Designing a nanobody against a bacterial UspA domain protein

Target, a UspA domain-containing protein: MNIVVAYRKSHLHTKLLEEAIKQARTSEGTIHLITSLPGGPRQSVEELDESQNALDEAVQIVEKENIPCEAHLLVRGQSSGEDIVQFAQEHDAGLIIIGVEKKSKVGKFIMGSTAQHVVLQADCPVFTVK

Starting nanobody, numbered sequentially like the target: QVQLVESGGGSVQPGESLRLSCQASGRSISNDIIAWYRQAPGKQRELVARIDAAGITAYGDSAWGRFTISRDNTRNTVYLQMTSLNVEDTAVYYCNGKHINLERGLDITIYWGRGTQVTVSS

Predicted structure:
């Protein structure tokens, strides 16, 4: 089974990887870590480098657990939600794992535009990590 | 999906040589950037050598002048020839690959092998 993880280095990154590893063990699956950046004239080289480094570190964490893993840095001129759903369709994913962060100053749990798009448009189950 | 398998590691004495191999399967890596990294216990992972699709190489400070990276695309394999080994070269050596696709914007695929141990001891 192909497992797609919407990955970025954040306070959730450990939980994302732990859940992905757990699901891959249960299904004898392969993990695909995806970072999607908007690109365009304002895309900095530093942000591309940082994203690649974060993905490199994450792949090694997964590979040390003896789980097949690839990372993908996508800059395709479309939204992160579109990139994630399209990638999952192209790779026949059986599961998408995505982080959802608390955004409200009043403590309400808010789902960002990327997570909303993935939940509504994905053709496979979506596992949210908080 | 590309799988990388490192081989050629082992125990040697200072001054000796080893040749590491990184064999790829799943698809051709002839258009990929392939690198060797190493990590000694308690230390950060460091670049040893890198080779791109055109055969252009780069070396980390610790490897310069002693190590040579090369590729054989007919065998889907990248090599690291290590000479004049010393105790500080003791580490796990990892093969890394990057594939860059520009057809639909930028799409970078990153993959790693599981490593091979090199031990240099007197």
């Amino acid at each position: 089974m192909n497992i797609v993880v919407a990955y970025r280095k954040s306070h959730l990154h450990t939980k994302l990887l732990e859940e992905a590893i757990k699901q891959a063990r249960t299904s004898e699956g392969t993990i695909h870590l995806i970072t999607s950046l908007p690109g365009g004239p304002r895309q900095s080289v530093e942000e591309l480098d940082e994203s690649q480094n974060a993905l490199d570190e994450a792949v090694q964490i997964v590979e040390k657990e003896n789980i097949p893993c690839e990372a993908h840095l996508l800059v395709r001129g479309q939204s992160s939600g579109e990139d994630i759903v399209q990638f999952a369709q192209e790779h026949d994913a059986g599961l998408i794992i995505i982080g959802v962060e608390k955004k409200s100053k009043v403590g309400k749990f808010i789902m960002g535009s990327t997570a909303q798009h993935v939940v509504l448009q994905a053709d496979c189950p979506v596992f949210t990590v908080k | 999906q590309v799988q990388l398998v490192e081989s050629g590691g082992g125990s040697v004495q200072p001054g000796e040589s080893l040749r590491l191999s990184c064999q790829a399967s799943g698809r051709s890596i002839s258009n990929d950037i392939i690198a060797w990294y190493r990590q000694a216990p308690g230390k950060q992972r460091e670049l040893v050598a890198r080779i791109d699709a055109a055969g252009i190489t780069a070396y980390g400070d610790s490897a310069w002048g002693r190590f040579t990276i090369s590729r054989d695309n007919t065998r889907n394999t990248v090599y690291l020839q290590m000479t004049s080994l010393n105790v500080e070269d003791t580490a796990v050596y990892y093969c890394n690959g990057k594939h860059i696709n520009l057809e639909r914007g930028l799409d970078i695929t990153i993959y790693w092998g599981r490593g091979t141990q090199v031990t240099v001891s007197s």

Every structure and binding outcome here is a computational prediction, not a measurement.

Q: The binder's I110, in CDR3, packs against the target's helix residue D56 and makes a backbone hydrogen bond to strand residue A71. Is the I110D design predicted to bind worse than the starting nanobody?

A: Yes, far worse, and the model cannot place it reliably on the target. Aspartate probably fails by removing a hydrophobic side chain and setting a negative charge near D56. The starting nanobody remains the current lead.

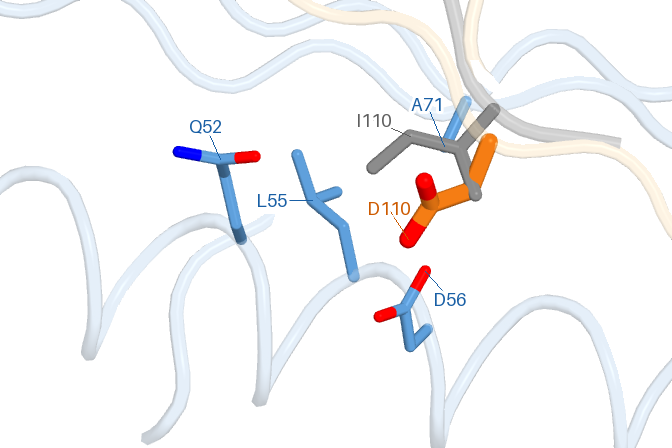
I110D laid onto the earlier pose, with the old side chain gray, the new one orange, and target Q52, L55, D56 and A71 blue. These views use one predicted model apiece and draw its polar contacts as dashes; a bond that most other predictions lack is treated as absent in the text.

Q: The binder's R104, also in CDR3, forms a salt bridge with target E90 while lying near the like-charged target R76. Imagine a design that differs only by R104P. How would its predicted affinity compare?

A: It is far lower, with no dependable docking, so the mutation is dropped. Proline cannot make the salt bridge and may also constrain the loop.

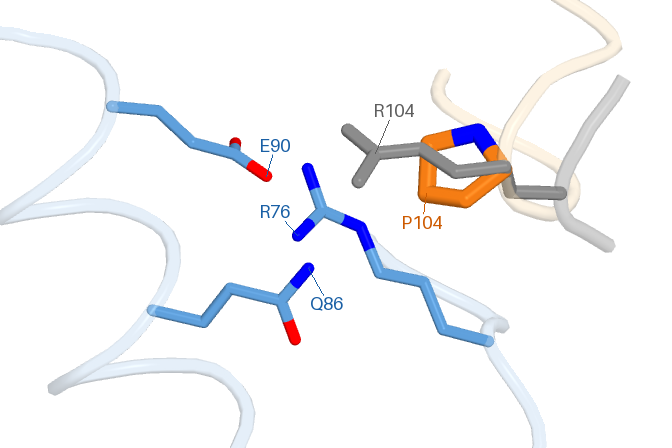
R104P with target R76, Q86 and E90.

Q: R104W+I110Y puts aromatic rings at both binder positions, replacing the arginine that pairs with target E90 and the isoleucine beside target D56. Does this tighten or loosen the modelled complex?

A: It loosens it greatly, leaving no trustworthy arrangement, and neither mutation is kept. Tryptophan lacks the charge and tyrosine may be too bulky, but their effects cannot be separated.

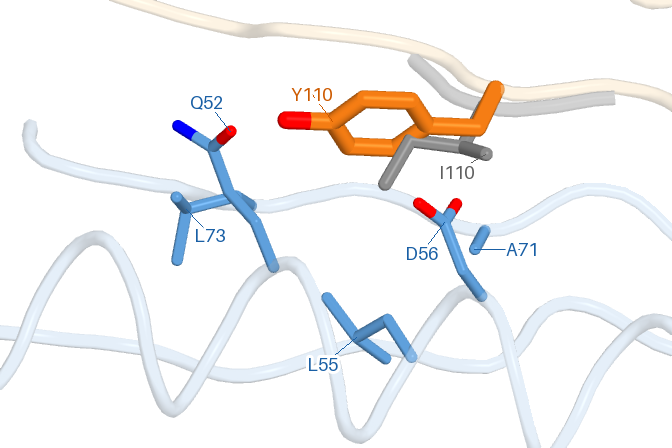
I110Y with target Q52, L55, D56, A71 and L73.

Q: The binder's L106, in CDR3, pairs its backbone with target strand residue V75 and packs against it. True or false: the L106E design and the current lead are predicted to bind about equally?

A: False; the design binds far worse in the model, which finds no convincing placement. A charged glutamate is probably a poor partner for the nonpolar valine. Leucine stays.

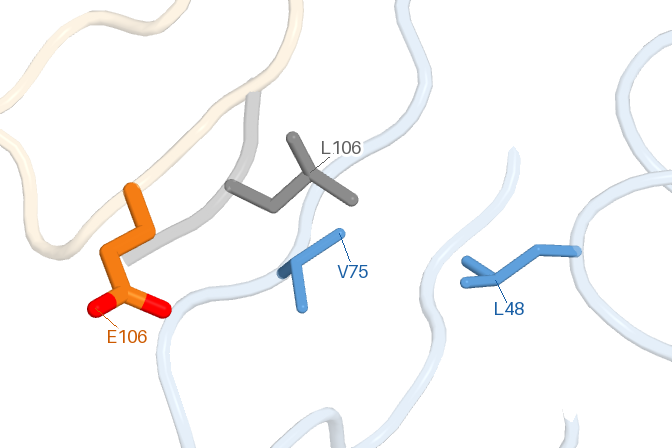
L106E with target L48 and V75.

Q: The binder's A58, in CDR2, has no lasting contact with the target. Is the A58E design predicted to be a stronger or a weaker binder than the current lead?

A: A stronger one, and it becomes the current lead. E58 makes no lasting contact either, although binder K98 gains a hydrogen bond to target Q52. Any effect seems indirect, and the contacts do not explain how it arises.

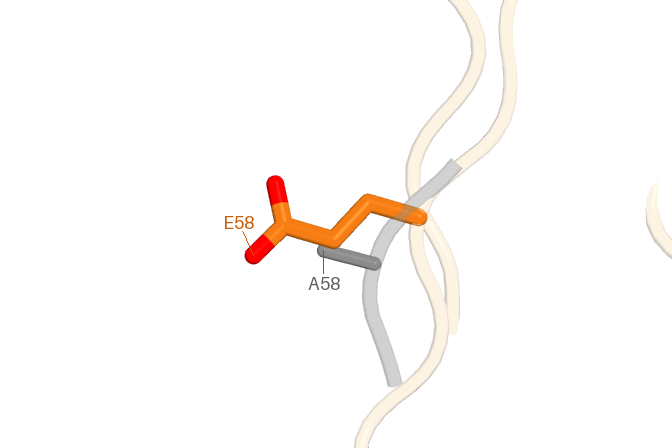
A58E, with no target residue close enough to draw.

Q: Is the nanobody predicted to bind worse than the current lead after R104T, which swaps the arginine bridging to target E90 for a small polar residue?

A: Yes, far worse, so arginine is retained. T104 only grazes target R76 and does not engage E90. The salt bridge seems to be worth more than any relief from repulsion by R76.

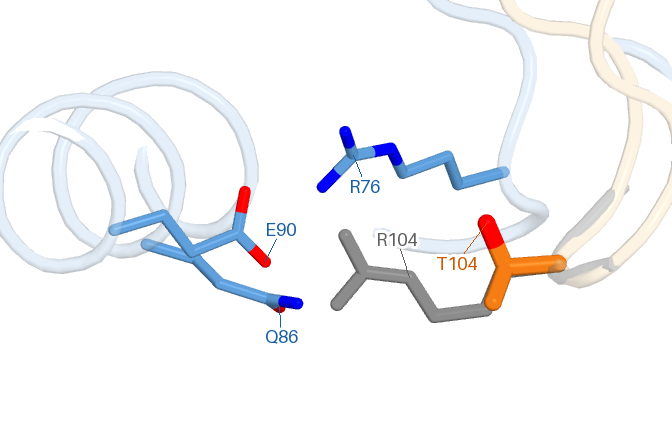
R104T with target R76, Q86 and E90.

Q: Now picture the current lead with only R104H, putting an imidazole ring in place of the arginine near target R76 and E90. How would its predicted affinity compare?

A: It is lower, though the fall is smaller than with threonine. H104 merely brushes R76. Histidine is shorter than arginine and mostly neutral, which probably explains the missing salt bridge. The current lead stands.

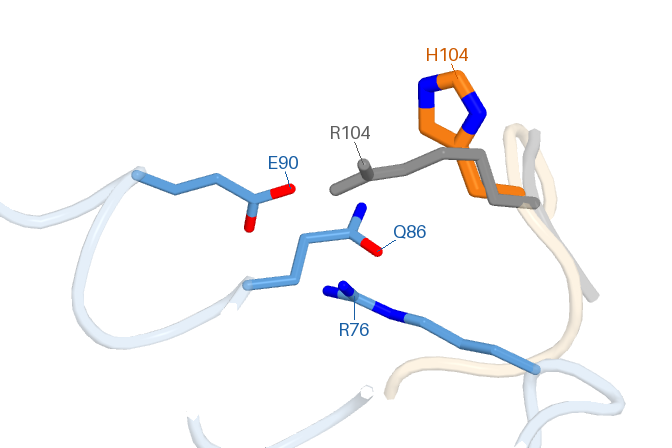
R104H with target R76, Q86 and E90.

Q: The binder's A53, in CDR2, has no persistent target contact, while its T109, in CDR3, packs on target strand residues E70 and H72 and hydrogen bonds to H72. Does A53G+T109Q tighten or loosen the modelled complex?

A: It tightens it, and both mutations join A58E in the current lead. G53 makes no steady contact, while Q109 hydrogen bonds to E70 and still rests against H72. Binder D107 gains a hydrogen bond to target H72, and binder I110 now packs on target L55. Losses include D107's salt bridge to target R76 and binder V2's backbone hydrogen bond to E70. Glutamine's reach may help, but neither mutation can be credited alone.

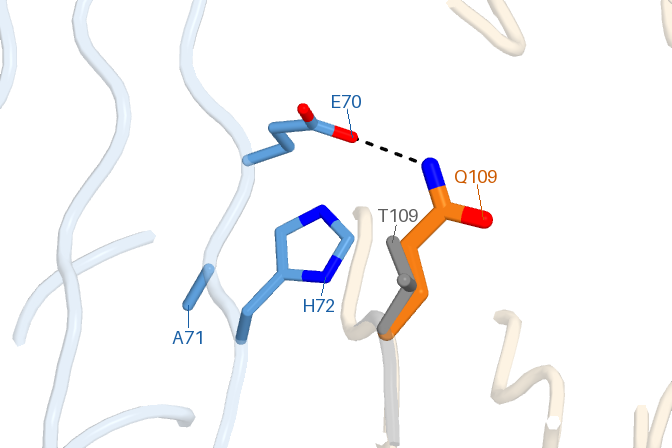
T109Q with target E70, A71 and H72.

Q: The binder's K98, in CDR3, forms a salt bridge with target D56. True or false: the K98N design is expected to bind about as well as the current lead?

A: False; it is predicted to bind worse and is set aside. N98 hydrogen bonds to target Q52, but the salt bridge is gone, as is binder I108's packing on Q52. A short, neutral amide apparently cannot replace a positive charge facing D56.

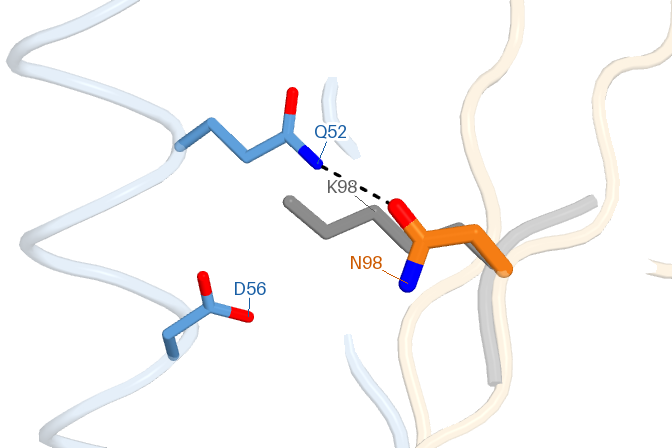
K98N with target Q52 and D56.

Q: The binder's G105, in CDR3, only skims target V75 and R76. Does G105P give a stronger or a weaker predicted binder than the current lead?

A: A much weaker one, with no reliable docked structure, so glycine stays. Glycine permits backbone angles that proline forbids, and the loop may need them to position its neighbors R104 and L106.

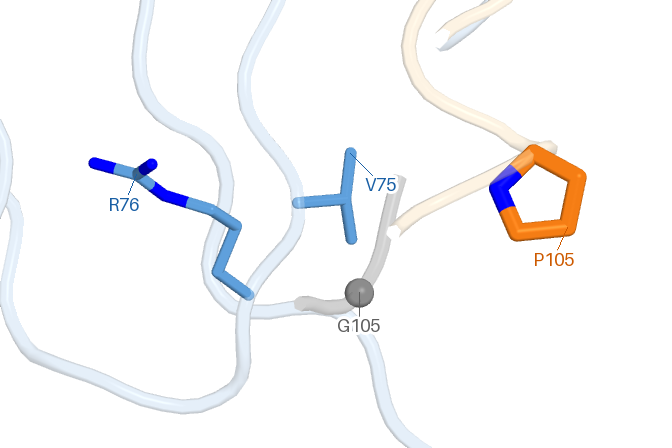
G105P laid onto the earlier pose, with target V75 and R76.

Q: The binder's I34, in CDR1, has no steady contact with the target, and its Q109 hydrogen bonds to target E70 and packs on H72. Is the I34M+Q109T design predicted to bind worse than the current lead?

A: Yes, it binds worse in the model, and neither mutation is kept. M34 makes no steady contact, and T109 again packs on E70 and H72 and hydrogen bonds to H72. The binder's V2 and D107 recover their bonds to target E70 and R76, while the D107 bond to H72 and the I110 packing on L55 disappear. Either mutation could be responsible for the decline.

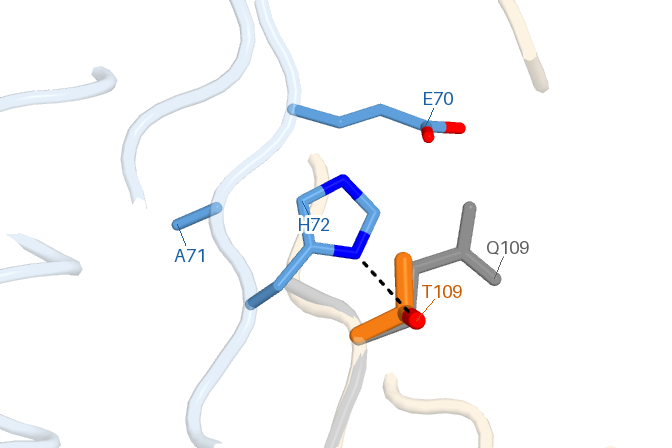
Q109T with target E70, A71 and H72.

Q: Suppose the only change to the current lead is K98R, replacing the lysine that pairs with target D56. How would the predicted affinity compare?

A: It is far higher, and this design becomes the current lead. R98 keeps the D56 salt bridge and also hydrogen bonds to target Q52. Binder framework residue R114 gains packing and a backbone hydrogen bond with target E63, while binder I108 loses its packing on Q52. Arginine's broad guanidinium group probably serves both helix residues at once, supplying the charge that asparagine lacks.

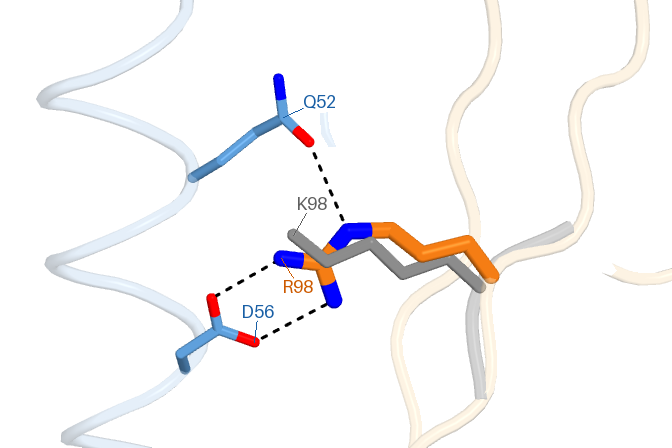
K98R with target Q52 and D56.

Q: L106V shortens the binder side chain that packs on target V75, at a position where the two backbones also pair. Does it tighten or loosen the modelled complex?

A: It loosens it, so leucine remains. V106 preserves the backbone hydrogen bond but no longer packs on V75, and a new contact between binder I110 and target D56 does not compensate. Taken with L106E, this suggests the position needs both nonpolar character and reach.

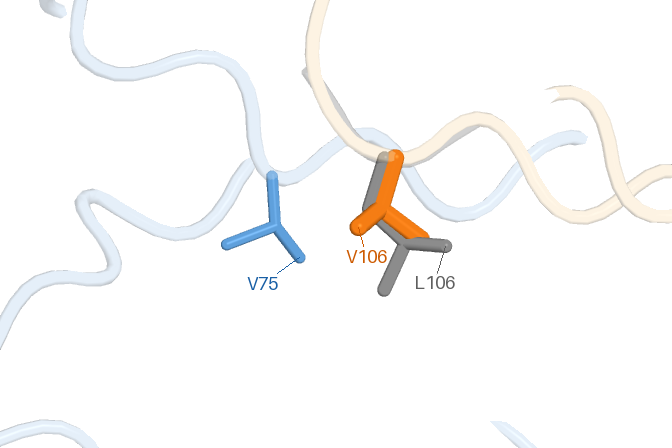
L106V with target V75.

Q: In the current lead, which now carries R98, binder R104 still pairs with target E90 near R76. True or false: adding R104P here leaves predicted binding about equal?

A: False; predicted binding is far worse, and the mutation is discarded. P104 has no sustained target contact, and binder R114 loses its hydrogen bond to the backbone of target E63. Binder D107, I108 and I110 gain packing on target H72, Q52 and D56 respectively, but this apparently cannot offset the lost salt bridge.

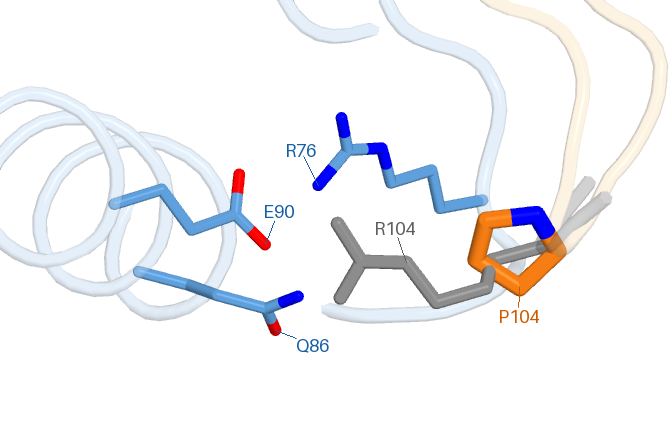
R104P with target R76, Q86 and E90.

Q: Q109T alone replaces the binder glutamine that hydrogen bonds to target E70 and packs on H72. Is this design a stronger or a weaker predicted binder than the current lead?

A: Neither; it is about equivalent, and the current lead keeps Q109. T109 packs on both residues and hydrogen bonds to H72. Binder V2 regains its backbone bond to E70, while binder R98 loses its bond to target Q52. The two side chains seem interchangeable here. That hints that A53G and I34M mattered in the earlier paired designs, though neither is tested alone and the backgrounds differ.

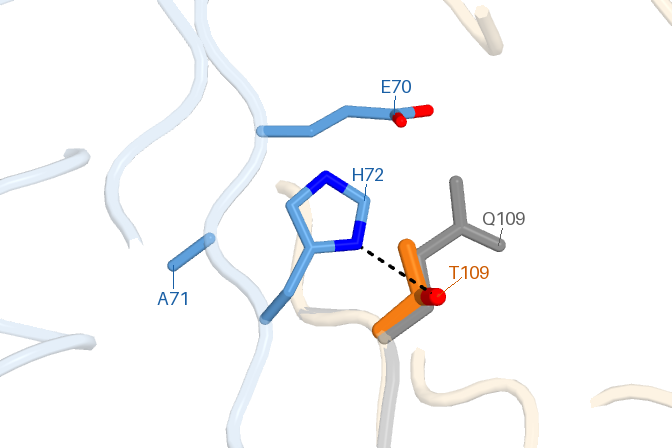
Q109T with target E70, A71 and H72.

The best design overall is A53G+A58E+K98R+T109Q, which has a confidently modelled interface and is predicted to bind far better than the starting nanobody.

Its sequence: QVQLVESGGGSVQPGESLRLSCQASGRSISNDIIAWYRQAPGKQRELVARIDGAGITEYGDSAWGRFTISRDNTRNTVYLQMTSLNVEDTAVYYCNGRHINLERGLDIQIYWGRGTQVTVSS

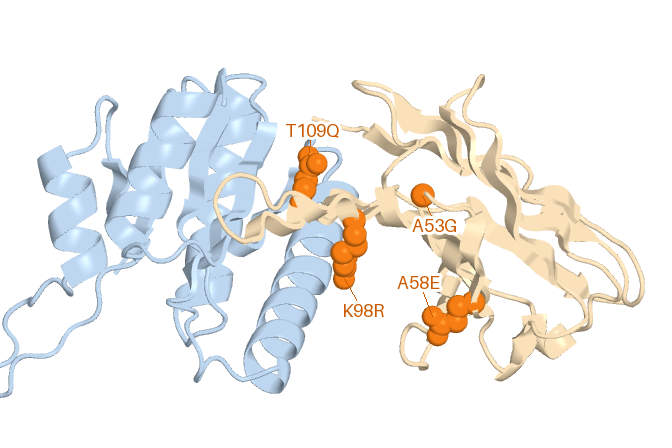
The final complex, with the target pale blue, the binder pale orange, and side chains that differ from the start shown as orange spheres.

For this target, the predictions favor a CDR3 that runs along a strand, with the backbones of binder L106, I108 and I110 bonded to target V75, L73 and A71. They favor hydrophobic side chains there: leucine at 106 against V75, and isoleucine at 110 against target Q52 and L55. They also favor arginine at binder 98, reaching target D56 and Q52, and at 104, pairing with target E90. Binder 109 accepts glutamine or threonine. Framework residues R45, W112 and R114, never varied, add contacts along the target's surface from D56 to N66, and E58 helps for reasons that remain unclear.

The predictions argue against acidic side chains at binder 106 or 110, shortening L106 to valine, proline at 104 or 105, and giving up the positive charge at 98 or 104.